Designing a minibinder against an IclR-family regulator domain

The target is an IclR family transcriptional regulator domain-containing protein from unclassified Rhodococcus, and the sequence shown may be one domain of it. IclR-family proteins are bacterial regulators that control gene expression by binding DNA. Both chains are numbered sequentially.

Target sequence: MADVAEGMQVLRTALPVGQLHPFETSSAGRAIFAHLNPAQRTARAQAPEKLMTSADYEQIRQRGWASSAGAVLEGSNSIGAAILDAAGTPMGAIVISGPASRLTPNRCEELGVALTETIHALSHHH

The site combines a helix, a strand and a few charged loop residues. Target residues Leu111, Ala114, Leu115, Thr118, Ile119 and Leu122 form a largely greasy helical face, beside Ile83, Ile94 and Ile96 on strands. The strand from Met91 to Pro99 offers backbone groups for pairing, Arg102 and Arg107 add positive charge, and Phe23, Ala28, Ile32 and Arg44 lie on other helices.

The binder was a 65-residue minibinder.

Starting sequence: SRLIRRLRRRYGRRFTRSNARALERLSAEFPEEAVEAFADRMMAVLPPDEELSAAPYGPDFSEAF

Predicted complex (target, then binder):
Amino acid sequence: MADVAEGMQVLRTALPVGQLHPFETSSAGRAIFAHLNPAQRTARAQAPEKLMTSADYEQIRQRGWASSAGAVLEGSNSIGAAILDAAGTPMGAIVISGPASRLTPNRCEELGVALTETIHALSHHH
Amino acid sequence: SRLIRRLRRRYGRRFTRSNARALERLSAEFPEEAVEAFADRMMAVLPPDEELSAAPYGPDFSEAF
Repeated sequence: MADVAEGMQVLRTALPVGQLHPFETSSAGRAIFAHLNPAQRTARAQAPEKLMTSADYEQIRQRGWASSAGAVLEGSNSIGAAILDAAGTPMGAIVISGPASRLTPNRCEELGVALTETIHALSHHH
Repeated sequence: SRLIRRLRRRYGRRFTRSNARALERLSAEFPEEAVEAFADRMMAVLPPDEELSAAPYGPDFSEAF
């Protein structure tokens, strides 16, 4: 829906260019930020106080995907996994999102693993 | 593109304009064969009735949600 984007303090307003919440609290943002260093995270964050801990980002790097519940839209969940270049720099992320009733904790894990495997195959296709 | 037309024919309504844009961005970075295999695998992961969507985000952290 075109009215989905509402920023953070603005989180609550929808706008095509302006988002409702800080990018770093989304699953895409968390997945991408996990592959940045602390200085890069601070420089890029819209709301540095909402950054995850270094341990959280390490967990995301280890499993390959991040999740976010309700950060974008009330009642929605998402997972995200970063696509990295050869130097390990995030080029972007793939996000799977949908209603919280569909993206249960078990389902998020299943899709996160599948997404991570699918991205790995993309980078190592032969 | 021809890849996009093939995938639309293969998946019908399940293959959205958002999917097409995502795959076109990936095609700038990965071989077409890899992107097609990625699309096929993603469609297998995303059951048609779960109201789920997938979107790519660029290196400048542009947002699609």

In the starting model, binder Phe38 on helix 3 lay against target Ile94, Thr118, Ile119 and Leu122, while Leu26 and Phe30 met Ile83 and Leu122. Binder Ser53, Ala55 and Tyr57 paired through their backbones with target Ser97, Val95 and Ala93, and binder Glu50 formed a salt bridge with target Arg107. All structures and all verdicts on binding here came from computation, not from experiment.

The first candidate carried F38W + R41Y + P59T, and it was far inferior to the parent sequence by the score. Phe38 and Arg41 sit on binder helix 3, where Arg41 had rested on target Thr118; loop residue Pro59 had only grazed target Pro90 and Met91. The new side chains could not be placed reliably. Trp is bulkier than Phe, which may have suited the Phe38 pocket poorly, but the three substitutions were not separated. The parent sequence was kept.

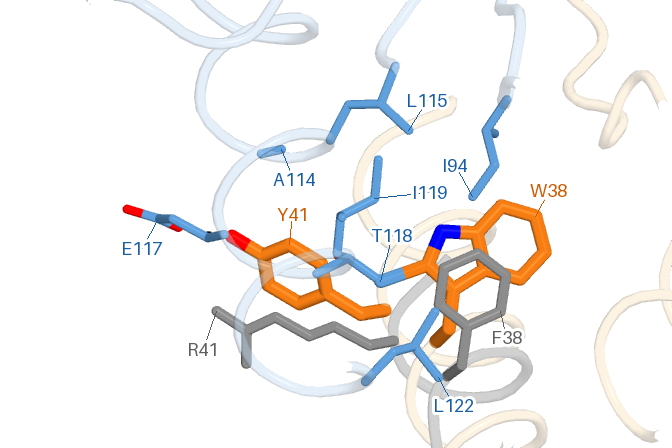
Close-up of F38W and R41Y near target Ile94, Thr118, Ile119 and Leu122, with the old side chains gray, the new ones orange and the target's residues blue. Each close-up shows one of several predicted models, with close polar atoms joined by dashes; the text goes by what most predictions agree on, which may be fewer bonds.

The next candidate, F30M + F61M, was predicted to destabilize the complex, so the parent sequence did not change. Both positions are in binder loops. Met30 kept Phe30's contacts with target Ile83 and Leu122, and Met61 gained only a glancing touch on target Phe23. The pose moved, however: binder Phe38 lost target Ile119 and Tyr57 lost Ala28, while Leu26 gained Ile94. Those losses may account for the drop.

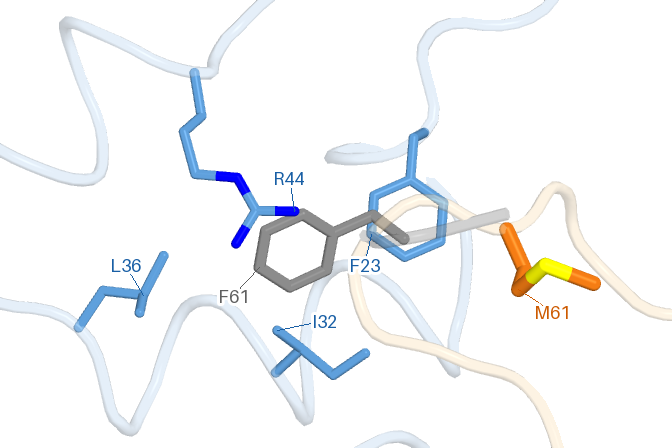
Close-up of F61M with target Phe23, Ile32, Leu36 and Arg44.

With R41M + D49E, computed binding went down, and the parent sequence stood. Met41, on helix 3, touched more of the target than Arg41 had, reaching Ile96, Leu111, Ala114 and Leu115 as well as Thr118. Glu49, in a loop, lost Asp49's slight touch on target Arg102. The binder also adopted a different pose. The listed contacts do not explain why a greasier contact set scored lower.

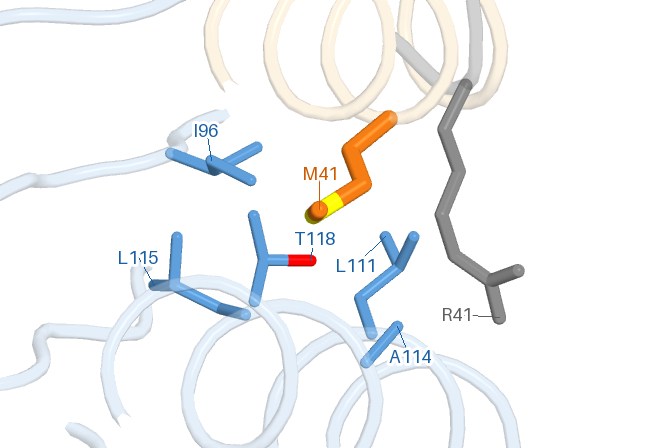
Close-up of R41M with target Ile96, Leu111, Ala114, Leu115 and Thr118, the old binder laid onto the new pose.

L52V + S53P was predicted to be tolerated, with no real change, and was not carried forward. Both residues are on the binder's strand. Val52 gave up Leu52's contact with target Leu103 for a faint one with Arg102, and Pro53 lost the hydrogen bonds Ser53 had made with target Ser97. Proline has no backbone N-H to offer, which fits the lost pairing. The pose differed, and the contacts do not show what made up for the loss.

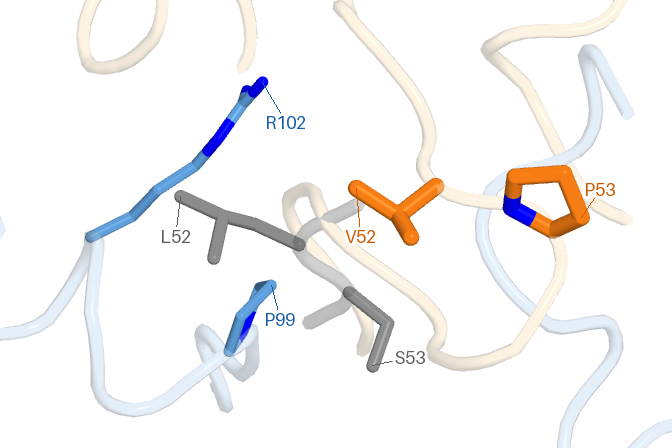
Close-up of L52V and S53P with target Pro99 and Arg102, the old binder laid onto the new pose.

F38Y + F61Y + F65H proved inferior by the score, leaving the parent sequence in place. Phe61 and Phe65, both in loops, had no steady contact with the target, whereas Phe38 sat among Ile94, Thr118, Ile119 and Leu122. None of the new side chains could be placed with confidence. Tyr adds a polar hydroxyl to the ring, which may sit badly in that mostly greasy spot, though the other two substitutions could also have contributed.

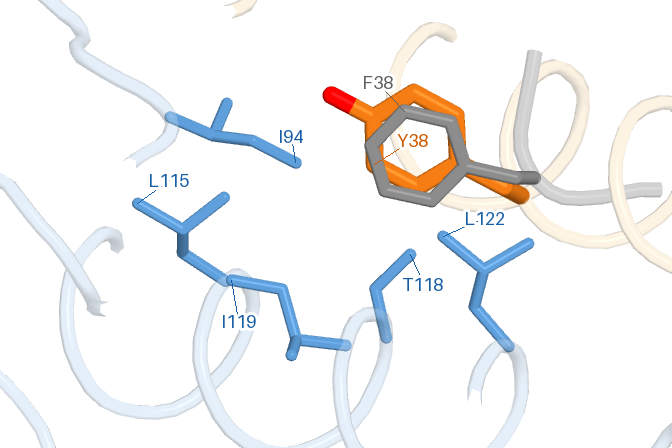
Close-up of F38Y with target Ile94, Leu115, Thr118, Ile119 and Leu122.

For S53I + F61I the modelled interaction was about as strong as before, and the parent sequence was retained. Ile53 kept the strand pairing with target Ser97 but lost Ser53's additional hydrogen bond to it. Ile61 gained contacts with target Ile32 and Met91, and after a shift in pose binder Phe65 reached Arg44. The new greasy contacts may have offset the lost hydrogen bond.

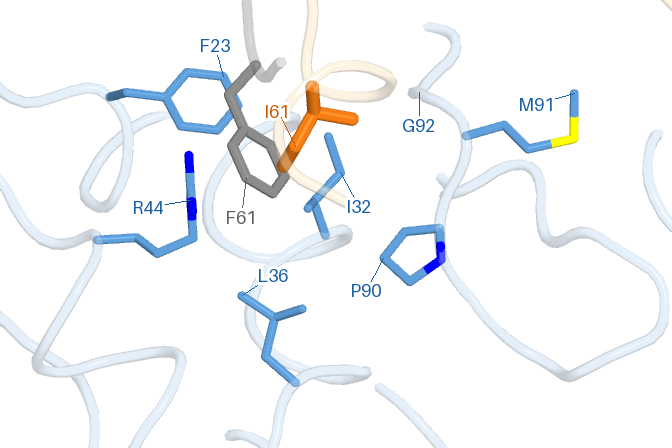
Close-up of F61I with target Phe23, Ile32, Leu36, Arg44, Pro90, Met91 and Gly92.

E33Y + L52Y was predicted to be badly damaging, and the parent sequence remained. Glu33 on helix 3 had only brushed target His125, while Leu52 on the strand had rested on target Leu103. Neither Tyr could be placed reliably. Tyr is larger than either original residue, so crowding is possible, but the model cannot say at which position.

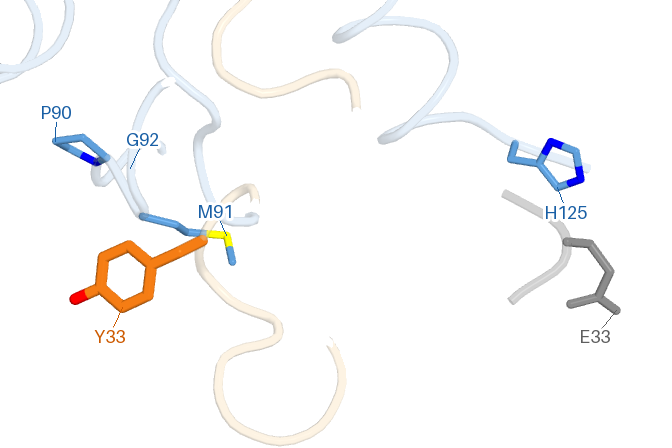
Close-up of E33Y with target Pro90, Met91, Gly92 and His125, the variant laid onto the earlier design's pose.

E51F + S62P was superior by the score and became the new parent sequence. On the strand, Glu51 had touched target Pro99; Phe51 instead lay on Ser97 and paired with its backbone. Pairing slid along the binder by two residues, so that Ser53 now met target Val95 and Ala55 met Ala93. Binder Leu26 gained Ile94, Phe38 gained Leu115 and Asp49 gained Pro99, while Glu29, Val45 and Tyr57 lost contacts with Met91, Ala114 and Ala28. Pro62, in a loop, lost Ser62's faint touch on Phe23. An uncharged aromatic ring may suit this strand better than a carboxylate, although S62P was not tested apart.

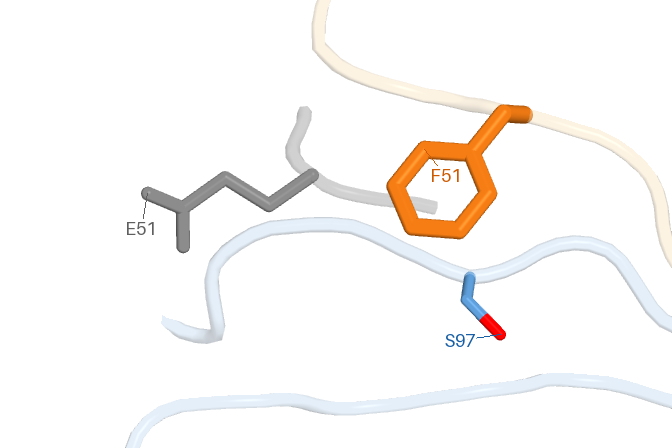
Close-up of E51F with target Ser97, the old binder laid onto the new pose.

Against this new parent sequence, D49E + F65Y left computed binding about level and was not adopted. Glu49 still touched target Pro99 and Arg102 but lost Asp49's salt bridge with Arg102, which neighbouring binder Glu50 then formed. Loop residue 65 moved from target Phe23 to Met8. One salt bridge replacing another is consistent with the flat result.

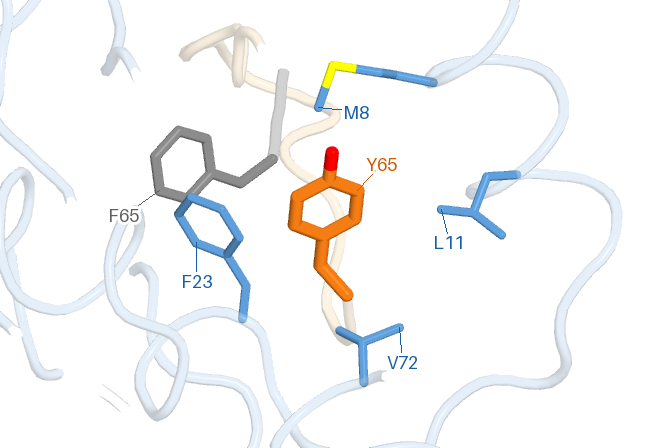
Close-up of F65Y with target Met8, Leu11, Phe23 and Val72, the old binder laid onto the new pose.

F30V + F38Q + F51T was predicted to destabilize the complex severely, and the parent sequence held. All three Phe residues had been in contact: Phe30 with target Ile83 and Leu122, Phe38 with Ile94, Leu115, Thr118 and Leu122, and Phe51 with Ser97. No replacement could be placed with confidence. Each is smaller or more polar than Phe, so lost greasy contact is a likely cause, shared among the three in unknown proportion.

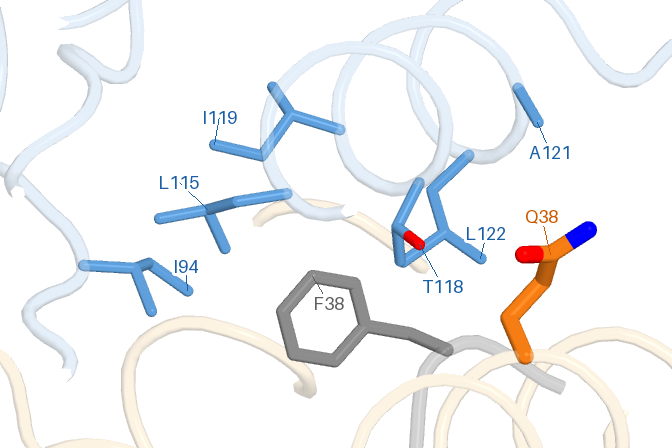
Close-up of F38Q with target Ile94, Leu115, Thr118, Ile119, Ala121 and Leu122.

Under F30L + Y57I, the modelled interaction became far weaker, so this candidate was set aside. Leu30 kept target Leu122 but lost Ile83, and binder Leu26 let go of Leu122. Loop residue Tyr57 had made only light contact with target Met91 and Gly92, and Ile57 did no better with Ile32 and Gly92. Replacing two aromatic rings with smaller side chains may have cost buried surface.

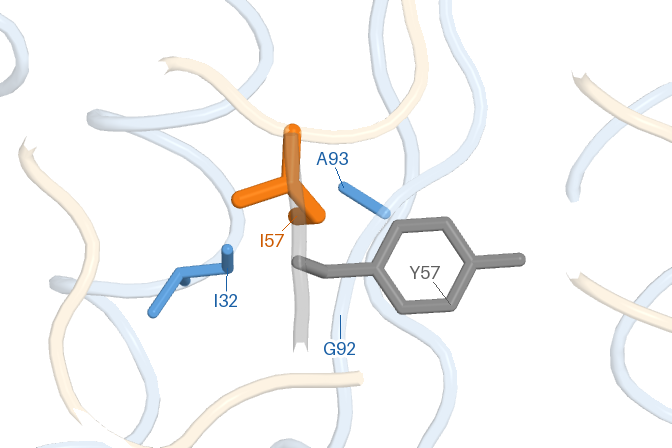
Close-up of Y57I with target Ile32, Gly92 and Ala93, the old binder laid onto the new pose.

P47G + S53A + A55V was predicted to be advantageous and replaced the parent sequence. On the strand, Ala53 and Val55 kept their backbone pairing with target Val95 and Ala93, and Val55 newly reached Phe23 and Ala28. Gly47, in a loop, kept only a light touch on target Arg107. Elsewhere, binder Glu33 met His125, Val45 met Ala114, and the backbone of Pro48 hydrogen-bonded to Arg102. Val55's larger greasy side chain plausibly helped, but the three substitutions arrived together.

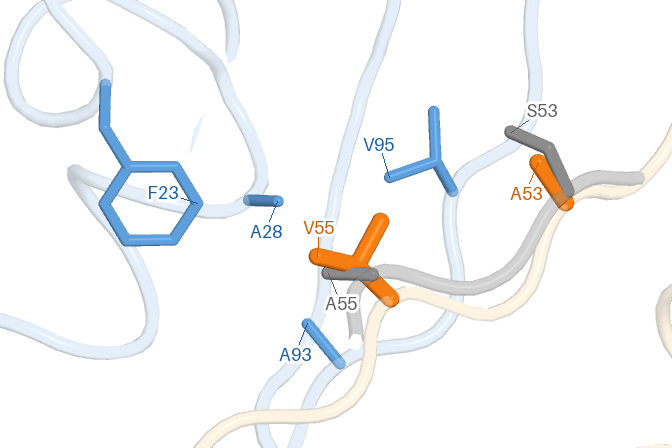
Close-up of A55V and S53A with target Phe23, Ala28, Ala93 and Val95.

R13P + D40F made no clear difference by the score, and the parent sequence was unchanged. Arg13, in a loop, and Asp40, on helix 3, had no steady target contact before or after. The one recorded loss was binder Met42's contact with target Ile96, and the contacts offer no fuller explanation.

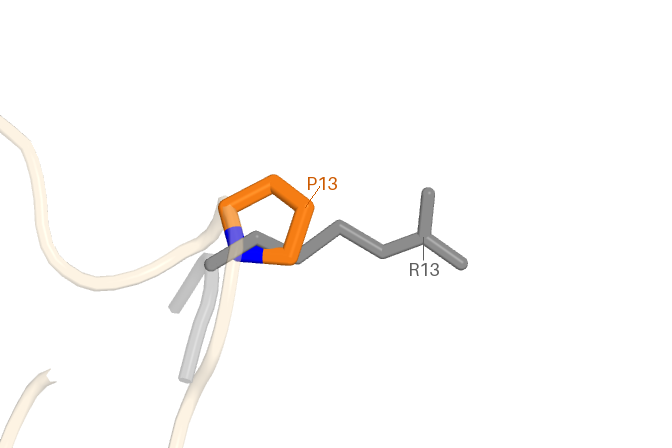
Close-up of R13P, with no target residue near enough to be drawn.

With N19D + D40F, computed binding went up, and this candidate became the parent sequence. Residue 19, on helix 2, and residue 40 both stayed out of steady contact with the target. Binder Tyr57 gained target Arg44 while Glu33 lost His125. These small changes do not account for the gain. D40F had brought none alongside R13P, but that does not prove that N19D was responsible.

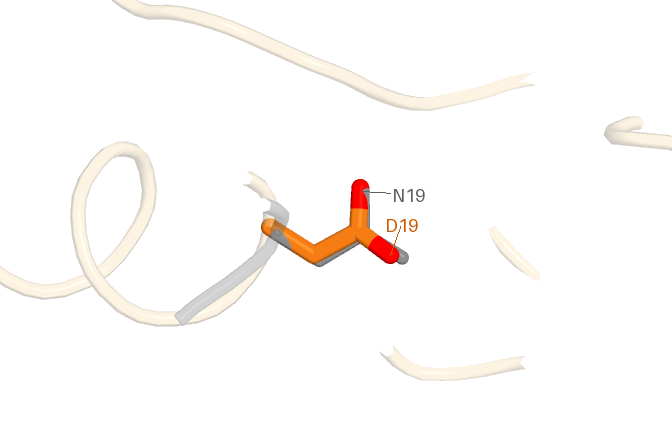
Close-up of N19D, with no target residue near enough to be drawn.

P48D + E50D + D60F was predicted to be severely damaging, and the parent sequence stayed. In the loop before the strand, Asp48 lost the backbone hydrogen bond and contact that Pro48 had made with target Arg102. Asp50 bridged to Arg102 instead of Arg107 and lost Leu103. Binder Leu52, Val55 and Tyr57 also lost Ile96, Phe23 and Arg44. Asp is shorter than Glu, which may explain the lost bridge to Arg107; residue 60 touched nothing steadily in either version.

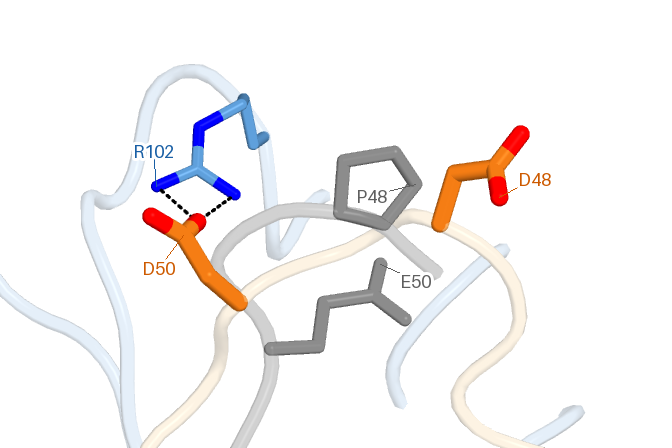
Close-up of E50D and P48D with target Arg102, the old binder laid onto the new pose.

L46F + F65Q was inferior by the score and went no further. Phe46, in a loop, kept target Ile96 and added Leu111, but Gln65 lost Phe65's contacts with Met91 and Gly92. Binder Met42 and Leu52 also lost Ile96. Polar Gln may be a poor substitute for Phe at residue 65, though L46F could share the blame.

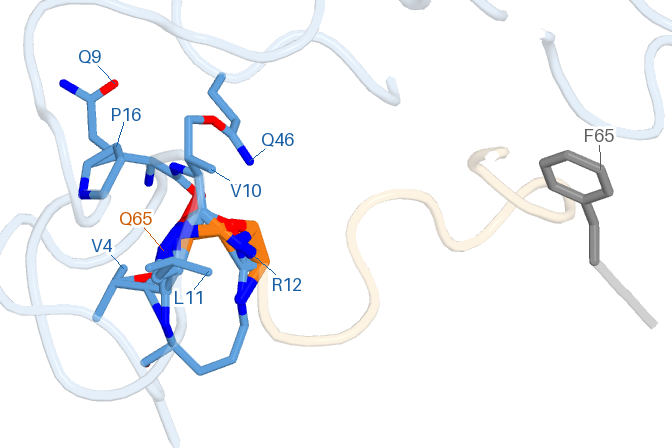
Close-up of F65Q with target Val4, Gln9, Val10, Leu11, Arg12, Pro16 and Gln46, the old binder laid onto the new pose.

A34R + D49E was predicted to be tolerated, about level with the parent sequence, which was kept. On helix 3, Ala34 had touched target His125; the Arg34 side chain instead lay on Leu122 and hydrogen-bonded to its backbone. Glu49 kept the contact with Pro99, while binder Tyr57 lost Arg44. The gain and the losses may roughly have cancelled.

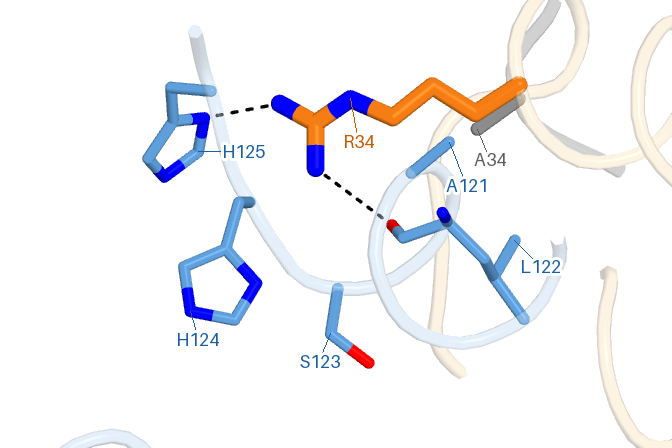
Close-up of A34R with target Ala121, Leu122, Ser123, His124 and His125.

F51L + A53G weakened the modelled interaction, and the parent sequence stood. Both strand residues kept their backbone pairing, with target Ser97 and Val95, but Leu51 lost Phe51's side-chain contact with Ser97 and binder Leu52 lost Ile96. Leu lacks the aromatic ring and Gly lacks any side chain, so either could have contributed.

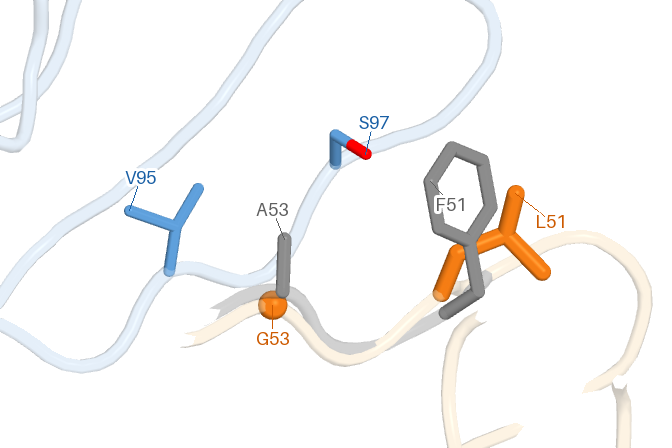
Close-up of F51L and A53G with target Val95 and Ser97.

The best design overall was therefore the one set by N19D + D40F, which also carried E51F + S62P and P47G + S53A + A55V. By the score it was far superior to the starting design, and its predicted interface was confident.

Final sequence: SRLIRRLRRRYGRRFTRSDARALERLSAEFPEEAVEAFAFRMMAVLGPDEFLAAVPYGPDFPEAF

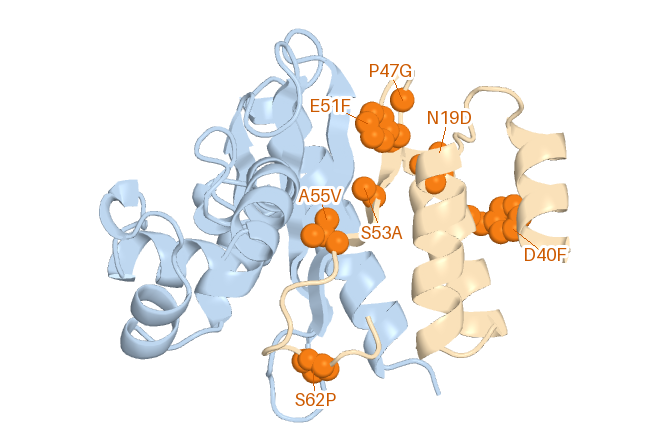
The whole final complex, target pale blue and binder pale orange, with the side chains that differ from the start as orange spheres.

What the predictions favored was, first, a greasy core. Phe38 served best against target Ile94, Leu115, Thr118 and Leu122: Trp, Tyr and Gln all came with losses, though always beside other substitutions. Phe30, against Ile83 and Leu122, followed the same pattern with Met, Val and Leu. Second, the binder strand needed to pair with the target's Ala93, Val95 and Ser97. Phe was favored at residue 51 over Glu, Thr and Leu, and small or greasy residues suited 53 and 55, with Ala53 and Val55 in the best design. Third, the loop before the strand favored Pro48 and Glu50 near Arg102 and Arg107, and the candidate with Asp at both fared badly. Residue 49 was more forgiving, since D49E appeared in two level results. At residue 65, Phe or Tyr looked safer than His or Gln. The predictions advise against polar or ill-fitting side chains in the greasy core and against trimming the aromatic residues. Because nearly every lesson rests on combined substitutions, each is best treated as a hypothesis to test one residue at a time.